# Tuning a nanobody against a cytochrome c oxidase assembly protein

The target is a cytochrome c oxidase assembly protein from a Gammaproteobacteria bacterium, possibly a single domain of it: MSYYFWRSSLLLLILSTIACSDTSYQWRLIDITGYRPALSLTMQSTKHPHTVTATDFINKVVVLNFGFTHCRDVCPIGLHQLKQVLAQVKHPDLVVLFVSVDPKRDTLDKLRQYTQAFDDNIIGLTHDMASVRALANRYKASVDVGDSDETGHYDIIHDQTMTVFDREGKARLLIRPDHSTDEIVSDLQRLLQL

The starting binder is a 125-residue nanobody: QVQLVESGGGVVQPGRSLRLSCAASGSTSSILTMGWYRQAPGKQRELVASIIVFVGLPNYADSVKGRFTISRDNSKNTMYLQMNSLKPEDTAVYYCYALALGGDGKRYRDVKRYWGQGTQVTVSS

A model of the two together, with the target as the first chain:
């Protein structure tokens, strides 16, 4: 009698631990695992001193963001949100890559001043326009350059979504403008723990 | 809701200075960006300067760089535009604007734009 109760209690304990560990975390952001390629890039960096590649970000959780410093409306908004996320997560392994889609106007020094005003863990990236377009296409970010006016002013229309990569460089999550700061923080903290 | 009131416009001679003020009221903690647009007669409204509120990072149109300075006094919810070395081509109605979060303040798609009524700046001899 007690031997079978002991064996049954041990089985229940094992099932309880499996059920607790098998409680899957529910992603708040869009789970894109398997739908986008791993992080791959070759870019000039504001952080030092040479061209960076994806291997420079192994063991980091990476948020890939496209924008430019002359963006009037949406780029400051997205970076402000990411500043709040970085401040709440407070983890050195969380990195934001801000890829300039306006390499003609965004010099490395200008890009560095711009990104560092938000957070030290926001790294500015740039390259020639062909390389930037290739990276944007790889991660399904659209980039459209509007016509120049008589003063040389032009606008760039680009996708406002952001791709998130885990510590192994696998694309995992998509951040959209309708996601809240709390949703983003929760999922990034989970990725950092994996 | 955000309300914006401009002041400080006037008539000045070329080479002189003016300082514009924009007082913000209402849901001012929701403001992300403030700035100045201007509109000359028969022209489209154009950006002059902007400031990203929480980081204090300014941006300027090329035509005003080195002459105009944007600043903000957070304690008074007031933004300023110091306009030095004024030129006749600076003649316009100047509008304060703000981009602010709506809704619950946590979703960045809920951004709204607010405009002031405008203040006239005239640079003429």
């Amino acid at each position: 009698m007690s031997y079978y109760f002991w064996r049954s209690s041990l089985l229940l304990l094992i099932l309880s631990t499996i059920a607790c560990s098998d409680t899957s975390y529910q992603w708040r952001l869009i789970d894109i695992t398997g739908y986008r390629p791993a992080l791959s890039l070759t870019m000039q960096s504001t952080k030092h001193p040479h061209t960076v590649t994806a291997t420079d970000f192994i063991n980091k959780v990476v948020v890939l963001n496209f924008g430019f410093t002359h963006c009037r409306d949406v780029c400051p908004i997205g970076l402000h949100q990411l500043k709040q996320v970085l401040a709440q997560v407070k983890h050195p392994d969380l990195v934001v890559l801000f890829v300039s889609v306006d390499p003609k106007r965004d010099t490395l020094d200008k890009l560095r001043q711009y990104t560092q005003a938000f957070d030290d863990n926001i790294i500015g990236l740039t390259h020639d326009m062909a390389s930037v377009r290739a990276l944007a296409n790889r991660y399904k970010a659209s980039v459209d350059v509007g016509d120049s006016d008589e003063t040389g002013h032009y606008d760039i229309i680009h996708d406002q979504t952001m791709t998130v990569f885990d510590r192994e460089g696998k694309a995992r999550l998509l951040i959209r403008p309708d996601h809240s700061t709390d949703e983003i923080v929760s999922d990034l903290q989970r990725l950092l723990q994996l | 809701q955000v309300q914006l009131v401009e002041s400080g416009g006037g008539v000045v001679q070329p080479g002189r200075s003016l300082r514009l003020s924009c007082a913000a009221s209402g849901s001012t903690s929701s403001i992300l960006t403030m700035g100045w647009y201007r509109q000359a007669p028969g022209k489209q409204r154009e950006l002059v300067a902007s400031i990203i509120v929480f980081v204090g990072l300014p941006n300027y149109a090329d035509s005003v760089k080195g002459r105009f300075t944007i600043s903000r006094d957070n304690s008074k919810n007031t933004m300023y535009l110091q306009m030095n070395s004024l030129k006749p081509e600076d003649t316009a109605v100047y509008y304060c604007y703000a981009l602010a979060l709506g809704g619950d303040g946590k979703r960045y798609r809920d951004v709204k734009r607010y405009w002031g009524q405008g203040t006239q700046v005239t640079v003429s001899s």

On the target, the site includes helical residues Pro76, Ile77, His80, Tyr114 and Phe118, a loop carrying Arg72 and Asp73, and the stretch from Pro177 to Glu183. Numbering runs sequentially along each chain, without an antibody scheme. Every structure and outcome here is computed, so however believable, none is a measurement.

Each round changes one binder residue in the working design, the best version so far.

## Round 1: Arg109 to Tyr

Problem: Can an aromatic ring replace this CDR3 arginine?

Solution: Predicted affinity falls. Arg109 rests against the target's Pro177 and Asp178, with a backbone-to-backbone hydrogen bond to Pro177. The tyrosine variant cannot be placed reliably, so contacts offer no explanation. Arginine stays.

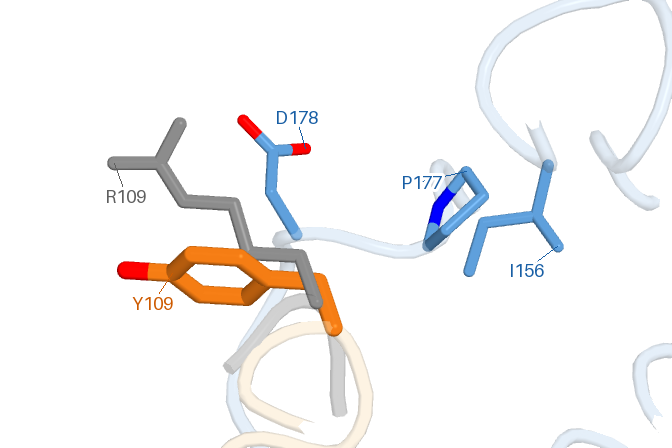
Arg109 to Tyr near Pro177 and Asp178, with the old side chain gray, the new one orange and target residues blue. In every panel, a dashed line is a polar contact in that particular model; the discussion ignores those that don't recur across predictions.

## Round 2: Ile52 to Val

Problem: What does trimming one carbon do at this CDR2 position?

Solution: The variant underperforms in silico and is dropped. Ile52 sits against a hydrophobic patch formed by the target's Pro76, Tyr114 and Phe118. Valine may be too short to fill it, though its binding geometry is uncertain.

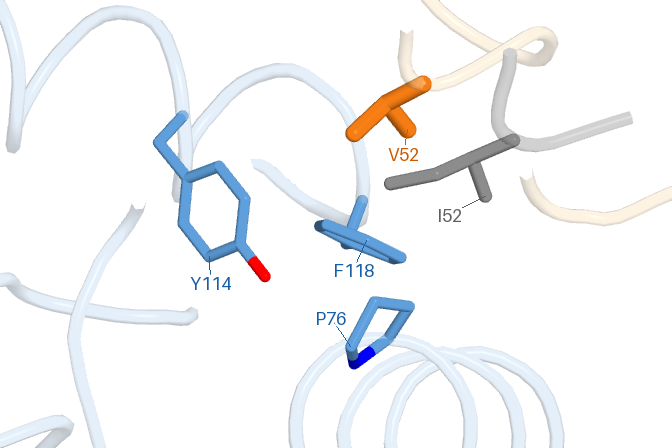
Ile52 to Val beside target Pro76, Tyr114 and Phe118.

## Round 3: Phe54 to Leu

Problem: Can an aliphatic side chain do the job of this CDR2 ring?

Solution: Leucine is predicted to bind more weakly. Phe54 lies against the target's His80, a contact that a flat ring may suit better. No dependable pose emerges to check that idea, and phenylalanine remains.

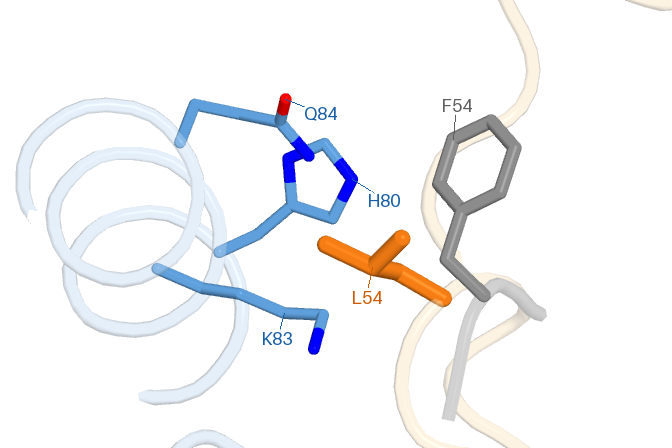
Phe54 to Leu, laid onto the earlier design's pose, near target His80, Lys83 and Gln84.

## Round 4: Thr33 to Ile

Problem: How does a larger, nonpolar residue fare here in CDR1?

Solution: Predicted affinity rises sharply. Thr33 only grazes the target's Pro76, whereas isoleucine packs against both Pro76 and Asp73. The extra hydrocarbon probably fills a gap, outweighing the loss of a backbone hydrogen bond between binder Tyr108 and target Pro177. Ile33 joins the working design.

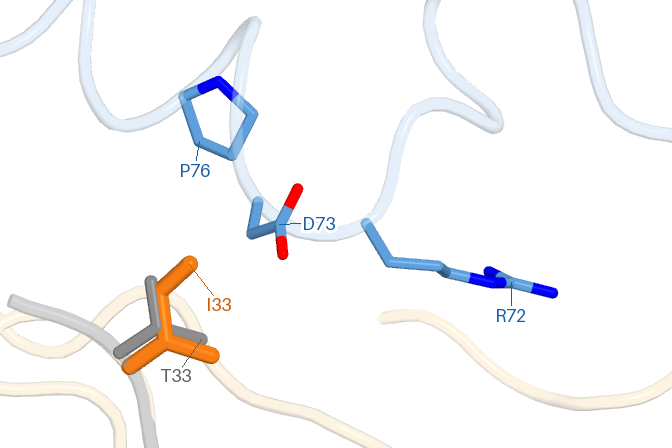
Thr33 to Ile beside target Arg72, Asp73 and Pro76.

## Round 5: Leu32 to Tyr

Problem: What happens when the neighboring CDR1 residue becomes aromatic?

Solution: The modelled interface deteriorates, so leucine stays. Leu32 touches the target's Ile77 and His80. Tyrosine keeps Ile77 and hydrogen-bonds to the Asp73 backbone, but leaves His80. Binder Lys106 also loses its backbone bond to target Thr181 and its salt bridge to Asp182, which new packing by binder Leu101 and Arg107 apparently cannot offset.

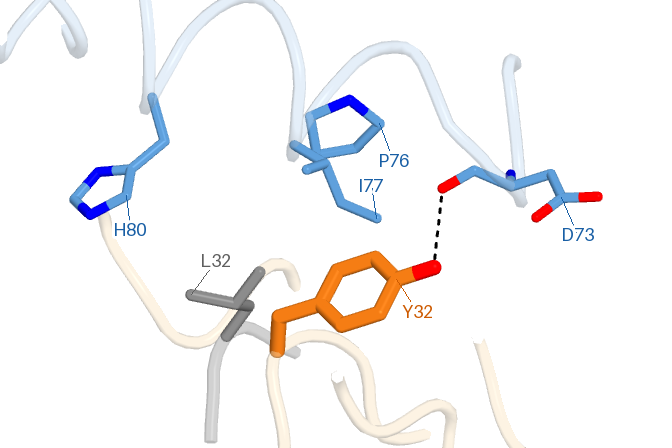
Leu32 to Tyr among target Asp73, Pro76, Ile77 and His80.

## Round 6: Phe54 to Ile

Problem: How does a beta-branched side chain compare with the ring?

Solution: The change is predicted to be strongly deleterious and is discarded. In the working design, Phe54 touches both His80 and Phe118 on the target. Isoleucine yields no trustworthy pose, but like leucine it lacks the ring's reach and flat face.

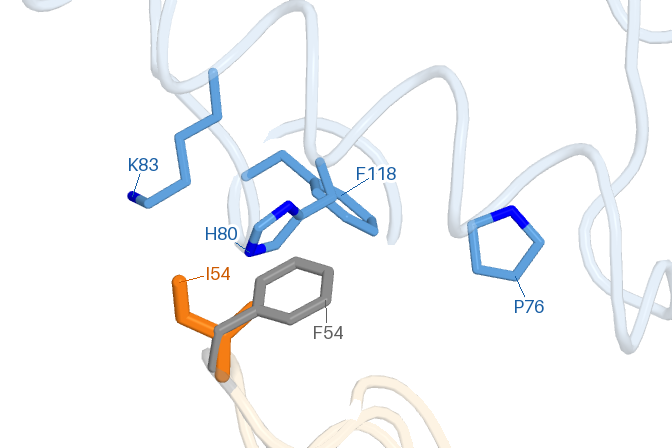
Phe54 to Ile near target Pro76, His80, Lys83 and Phe118.

## Round 7: Tyr108 to Phe

Problem: Does this CDR3 tyrosine need its hydroxyl?

Solution: Without it, predicted affinity falls. Both rings contact the target's Ile77, His80 and Gln81, but only tyrosine hydrogen-bonds to His80. That bond probably helps an aromatic ring settle among these partly polar neighbors. Tyrosine is retained.

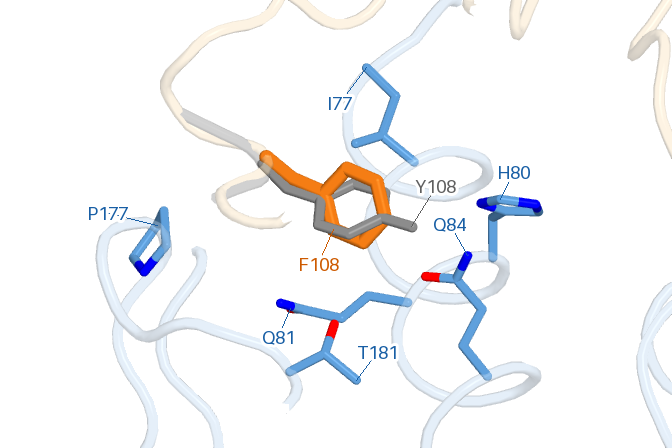
Tyr108 to Phe beside target Ile77, His80 and Gln81.

## Round 8: Ile52 to Thr

Problem: Can a small polar residue occupy this position?

Solution: Threonine underperforms badly in silico and is set aside. Ile52 now packs against the target's Pro76 and Phe118. The variant's placement is unresolved, but a shorter side chain bearing a hydroxyl is plausibly a poor match for that greasy surface.

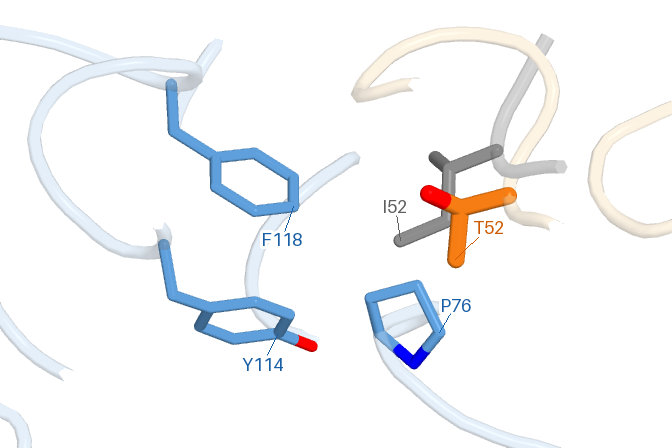
Ile52 to Thr near target Pro76, Tyr114 and Phe118.

## Round 9: Arg109 to Trp

Problem: What does the largest aromatic side chain do here?

Solution: The variant is predicted to bind more weakly, and arginine remains. Tryptophan reaches the target's Val74, Ile77 and Gly78 and still hydrogen-bonds to Pro177, but gives up Asp178 and the backbone-to-backbone pairing. Binder Leu32, Lys106 and Arg107 lose contacts with target Ile77, Thr181 and Ser180, respectively. The bulk seems to displace its neighbors.

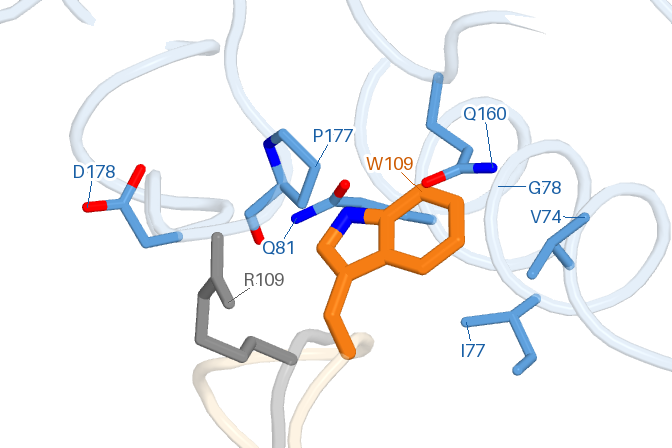
Arg109 to Trp among target Val74, Ile77, Gly78, Pro177 and Asp178.

## Round 10: Ile52 to Val

Problem: How does valine fare now that Ile33 is present?

Solution: Again the change is predicted to be deleterious. Valine holds on to the target's Pro76 but no longer reaches Phe118. This supports the inference that isoleucine's length matters, and Ile52 stays.

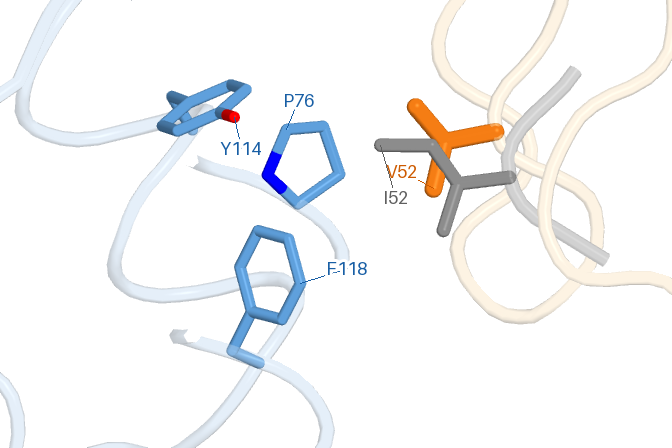
Ile52 to Val with target Pro76, Tyr114 and Phe118.

## Round 11: Arg109 to Ser

Problem: What about a small, uncharged residue at position 109?

Solution: Serine outperforms arginine in silico and enters the working design. It keeps the same backbone bond to the target's Pro177 and the same packing on Pro177 and Asp178, so contacts alone do not explain the gain. Given the tyrosine and tryptophan results, this position may work mainly through its backbone, with bulk a burden.

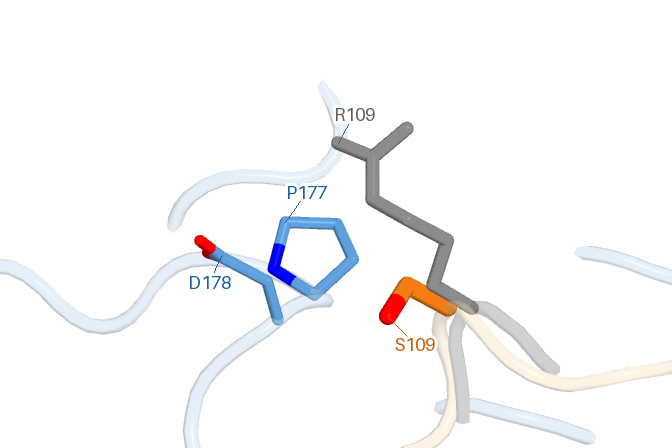
Arg109 to Ser beside target Pro177 and Asp178.

## Round 12: Lys106 to Gly

Problem: What follows from removing this CDR3 side chain?

Solution: Predicted affinity falls steeply. Lys106 forms a salt bridge with the target's Asp182 and pairs backbones with Thr181. Glycine keeps a hydrogen bond to Thr181 but loses both of those interactions, and binder Ser109 stops packing on target Pro177. Lost charge and added flexibility may both loosen the loop. Lysine is kept.

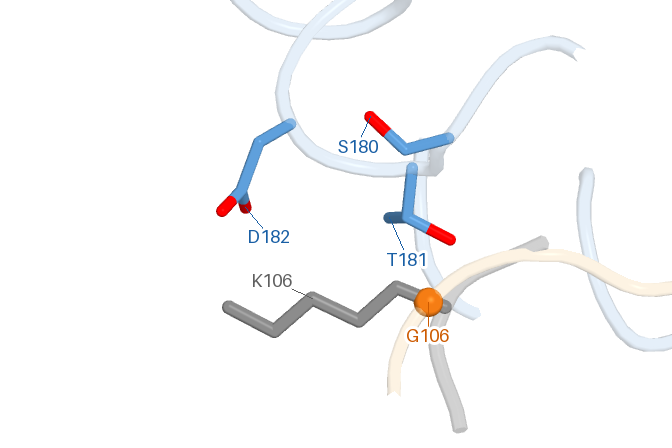
Lys106 to Gly near target Ser180, Thr181 and Asp182.

## Round 13: Tyr108 to Pro

Problem: How does CDR3 respond to proline in place of tyrosine?

Solution: The modelled interface improves, and Pro108 is carried forward. Proline gives up the target's His80, keeps Ile77 and Gln81, and adds Pro177. Binder Lys106 gains a backbone hydrogen bond to target Gln81 and packing on Ser180. The His80 bond is therefore dispensable. Unlike phenylalanine, proline may compensate by restraining the loop in a closer-fitting shape.

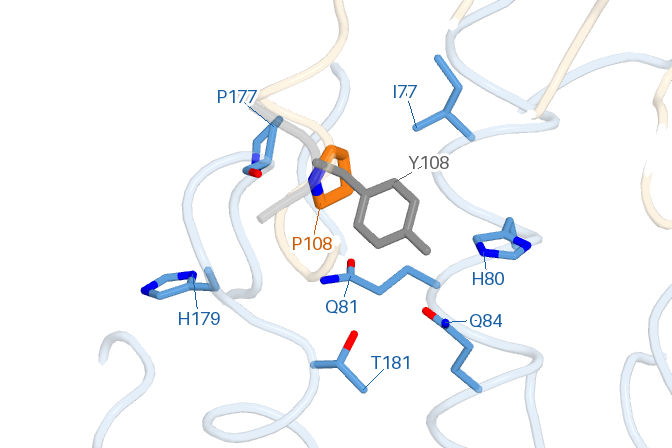
Tyr108 to Pro among target Ile77, His80, Gln81 and Pro177.

## Round 14: Lys106 to Gly

Problem: How does glycine at 106 behave with Pro108 in place?

Solution: This time the change is predicted to be neutral. Glycine retains the bond to the target's Gln81 but loses Ser180, Thr181 and Asp182. Binder Gly105 takes over the Thr181 backbone pairing, and framework Lys43 gains a salt bridge to target Glu150. Proline may make the loop less dependent on lysine. With no clear gain, Lys106 stays.

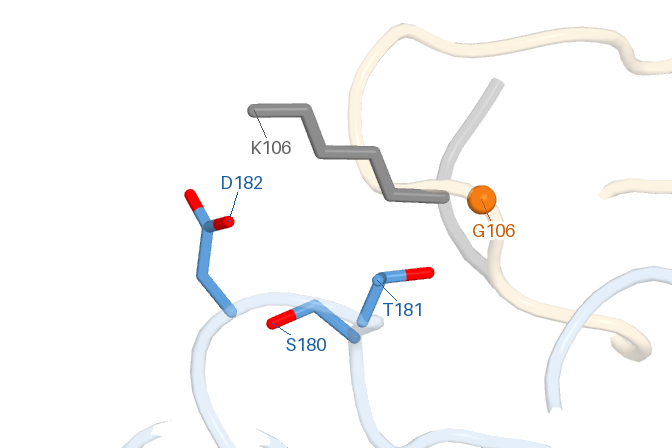
Lys106 to Gly beside target Ser180, Thr181 and Asp182.

## Round 15: Leu57 to Gln

Problem: Can this CDR2 position take a polar amide?

Solution: Glutamine is predicted to bind more weakly and is not kept. Leu57 leans on the target's Tyr114, while glutamine makes no lasting contact. The aromatic surface appears to prefer a hydrocarbon partner.

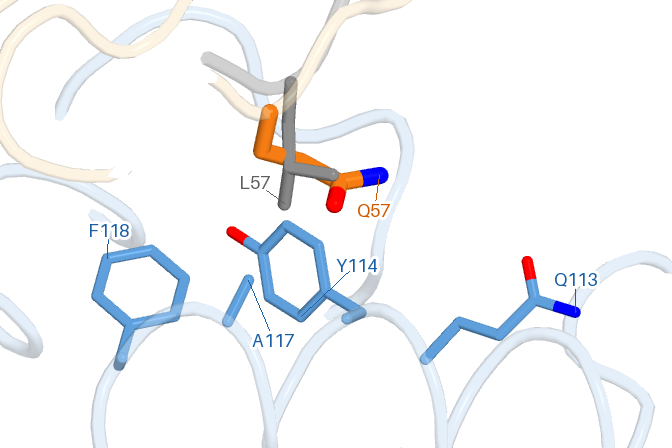
Leu57 to Gln near target Tyr114, Ala117 and Phe118.

## Round 16: Phe54 to Leu

Problem: How does leucine at 54 fare alongside the reshaped CDR3?

Solution: It underperforms in silico once more. Phe54 now spans the target's His80, Lys83 and Phe118, whereas leucine reaches only His80. The ring's breadth is the likely advantage, and it remains.

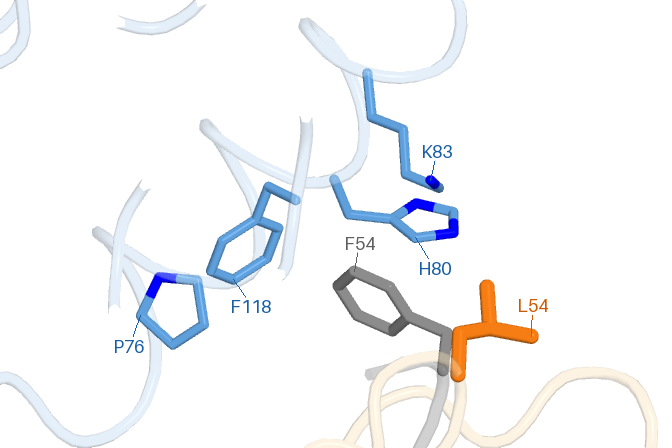
Phe54 to Leu among target His80, Lys83 and Phe118.

## Round 17: Leu101 to Asn

Problem: Does polarity matter at this CDR3 position?

Solution: Predicted affinity holds about level. Leu101 merely brushes the target's His80, and asparagine has no persistent partner. Binder Leu32 and Ile52 lose contact with target Ile77 and Phe118, without an evident penalty. The working design keeps leucine.

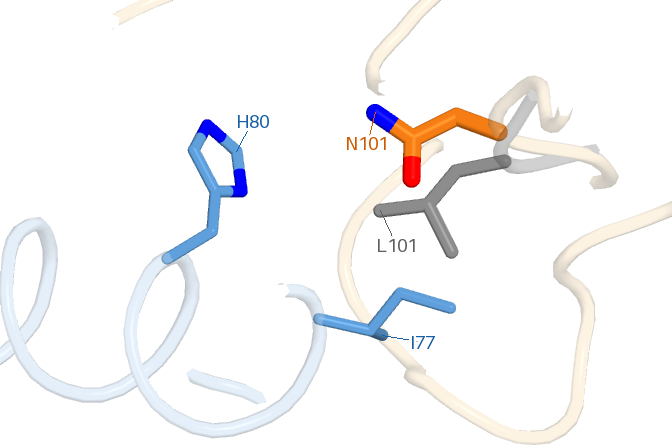
Leu101 to Asn near target Ile77 and His80.

## Round 18: Asp104 to Pro

Problem: What does a proline do at this point in CDR3?

Solution: The modelled interface deteriorates, so aspartate stays. Neither residue touches the target consistently, suggesting an indirect effect through loop shape. Binder Leu99 and Gly105 gain contacts with target Ile77 and Thr181, but binder Phe54, Val55 and Lys106 lose target Lys83, Phe118 and Ser180, respectively.

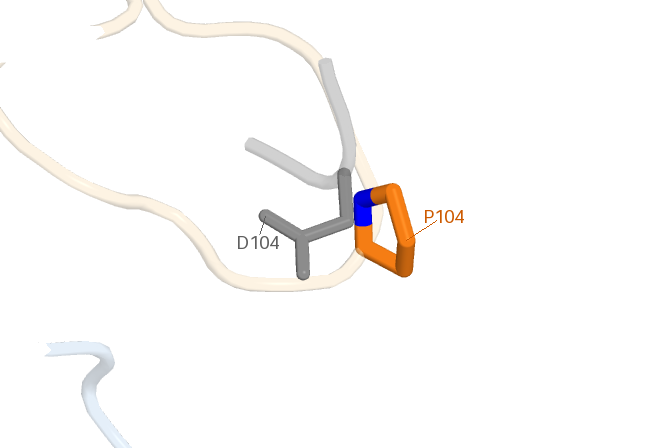
Asp104 to Pro, with no target residue close enough to draw.

## What this target wants

The best design combines Thr33 to Ile, Arg109 to Ser and Tyr108 to Pro. It far outperforms the start in silico, with a confidently modelled interface.

Its sequence is: QVQLVESGGGVVQPGRSLRLSCAASGSTSSILIMGWYRQAPGKQRELVASIIVFVGLPNYADSVKGRFTISRDNSKNTMYLQMNSLKPEDTAVYYCYALALGGDGKRPSDVKRYWGQGTQVTVSS

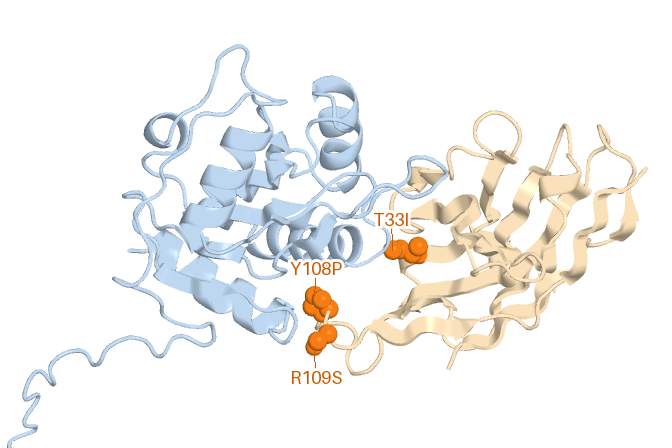
The final complex, with the target pale blue, the binder pale orange and the changed side chains as orange spheres.

The predictions favor well-fitted hydrophobic side chains against the target's helices. That means binder Ile33 and Ile52 on Pro76, Leu32 on Ile77 and His80, Leu57 on Tyr114, and an aromatic ring at 54 spanning His80, Lys83 and Phe118.

In CDR3, they favor proline at 108 and a small residue at 109, with backbone hydrogen bonds to the target's Pro177 and Thr181. Binder Lys106, Arg107 and Arg113 form salt bridges with target Asp182, Glu183 and Asp73, although Lys106 looks replaceable once Pro108 is present and those arginines are untested.

The models argue against shortening Ile52, replacing the Phe54 ring with leucine or isoleucine, adding polarity at 52 or 57, placing bulky aromatics at 32 or 109, and putting proline at 104.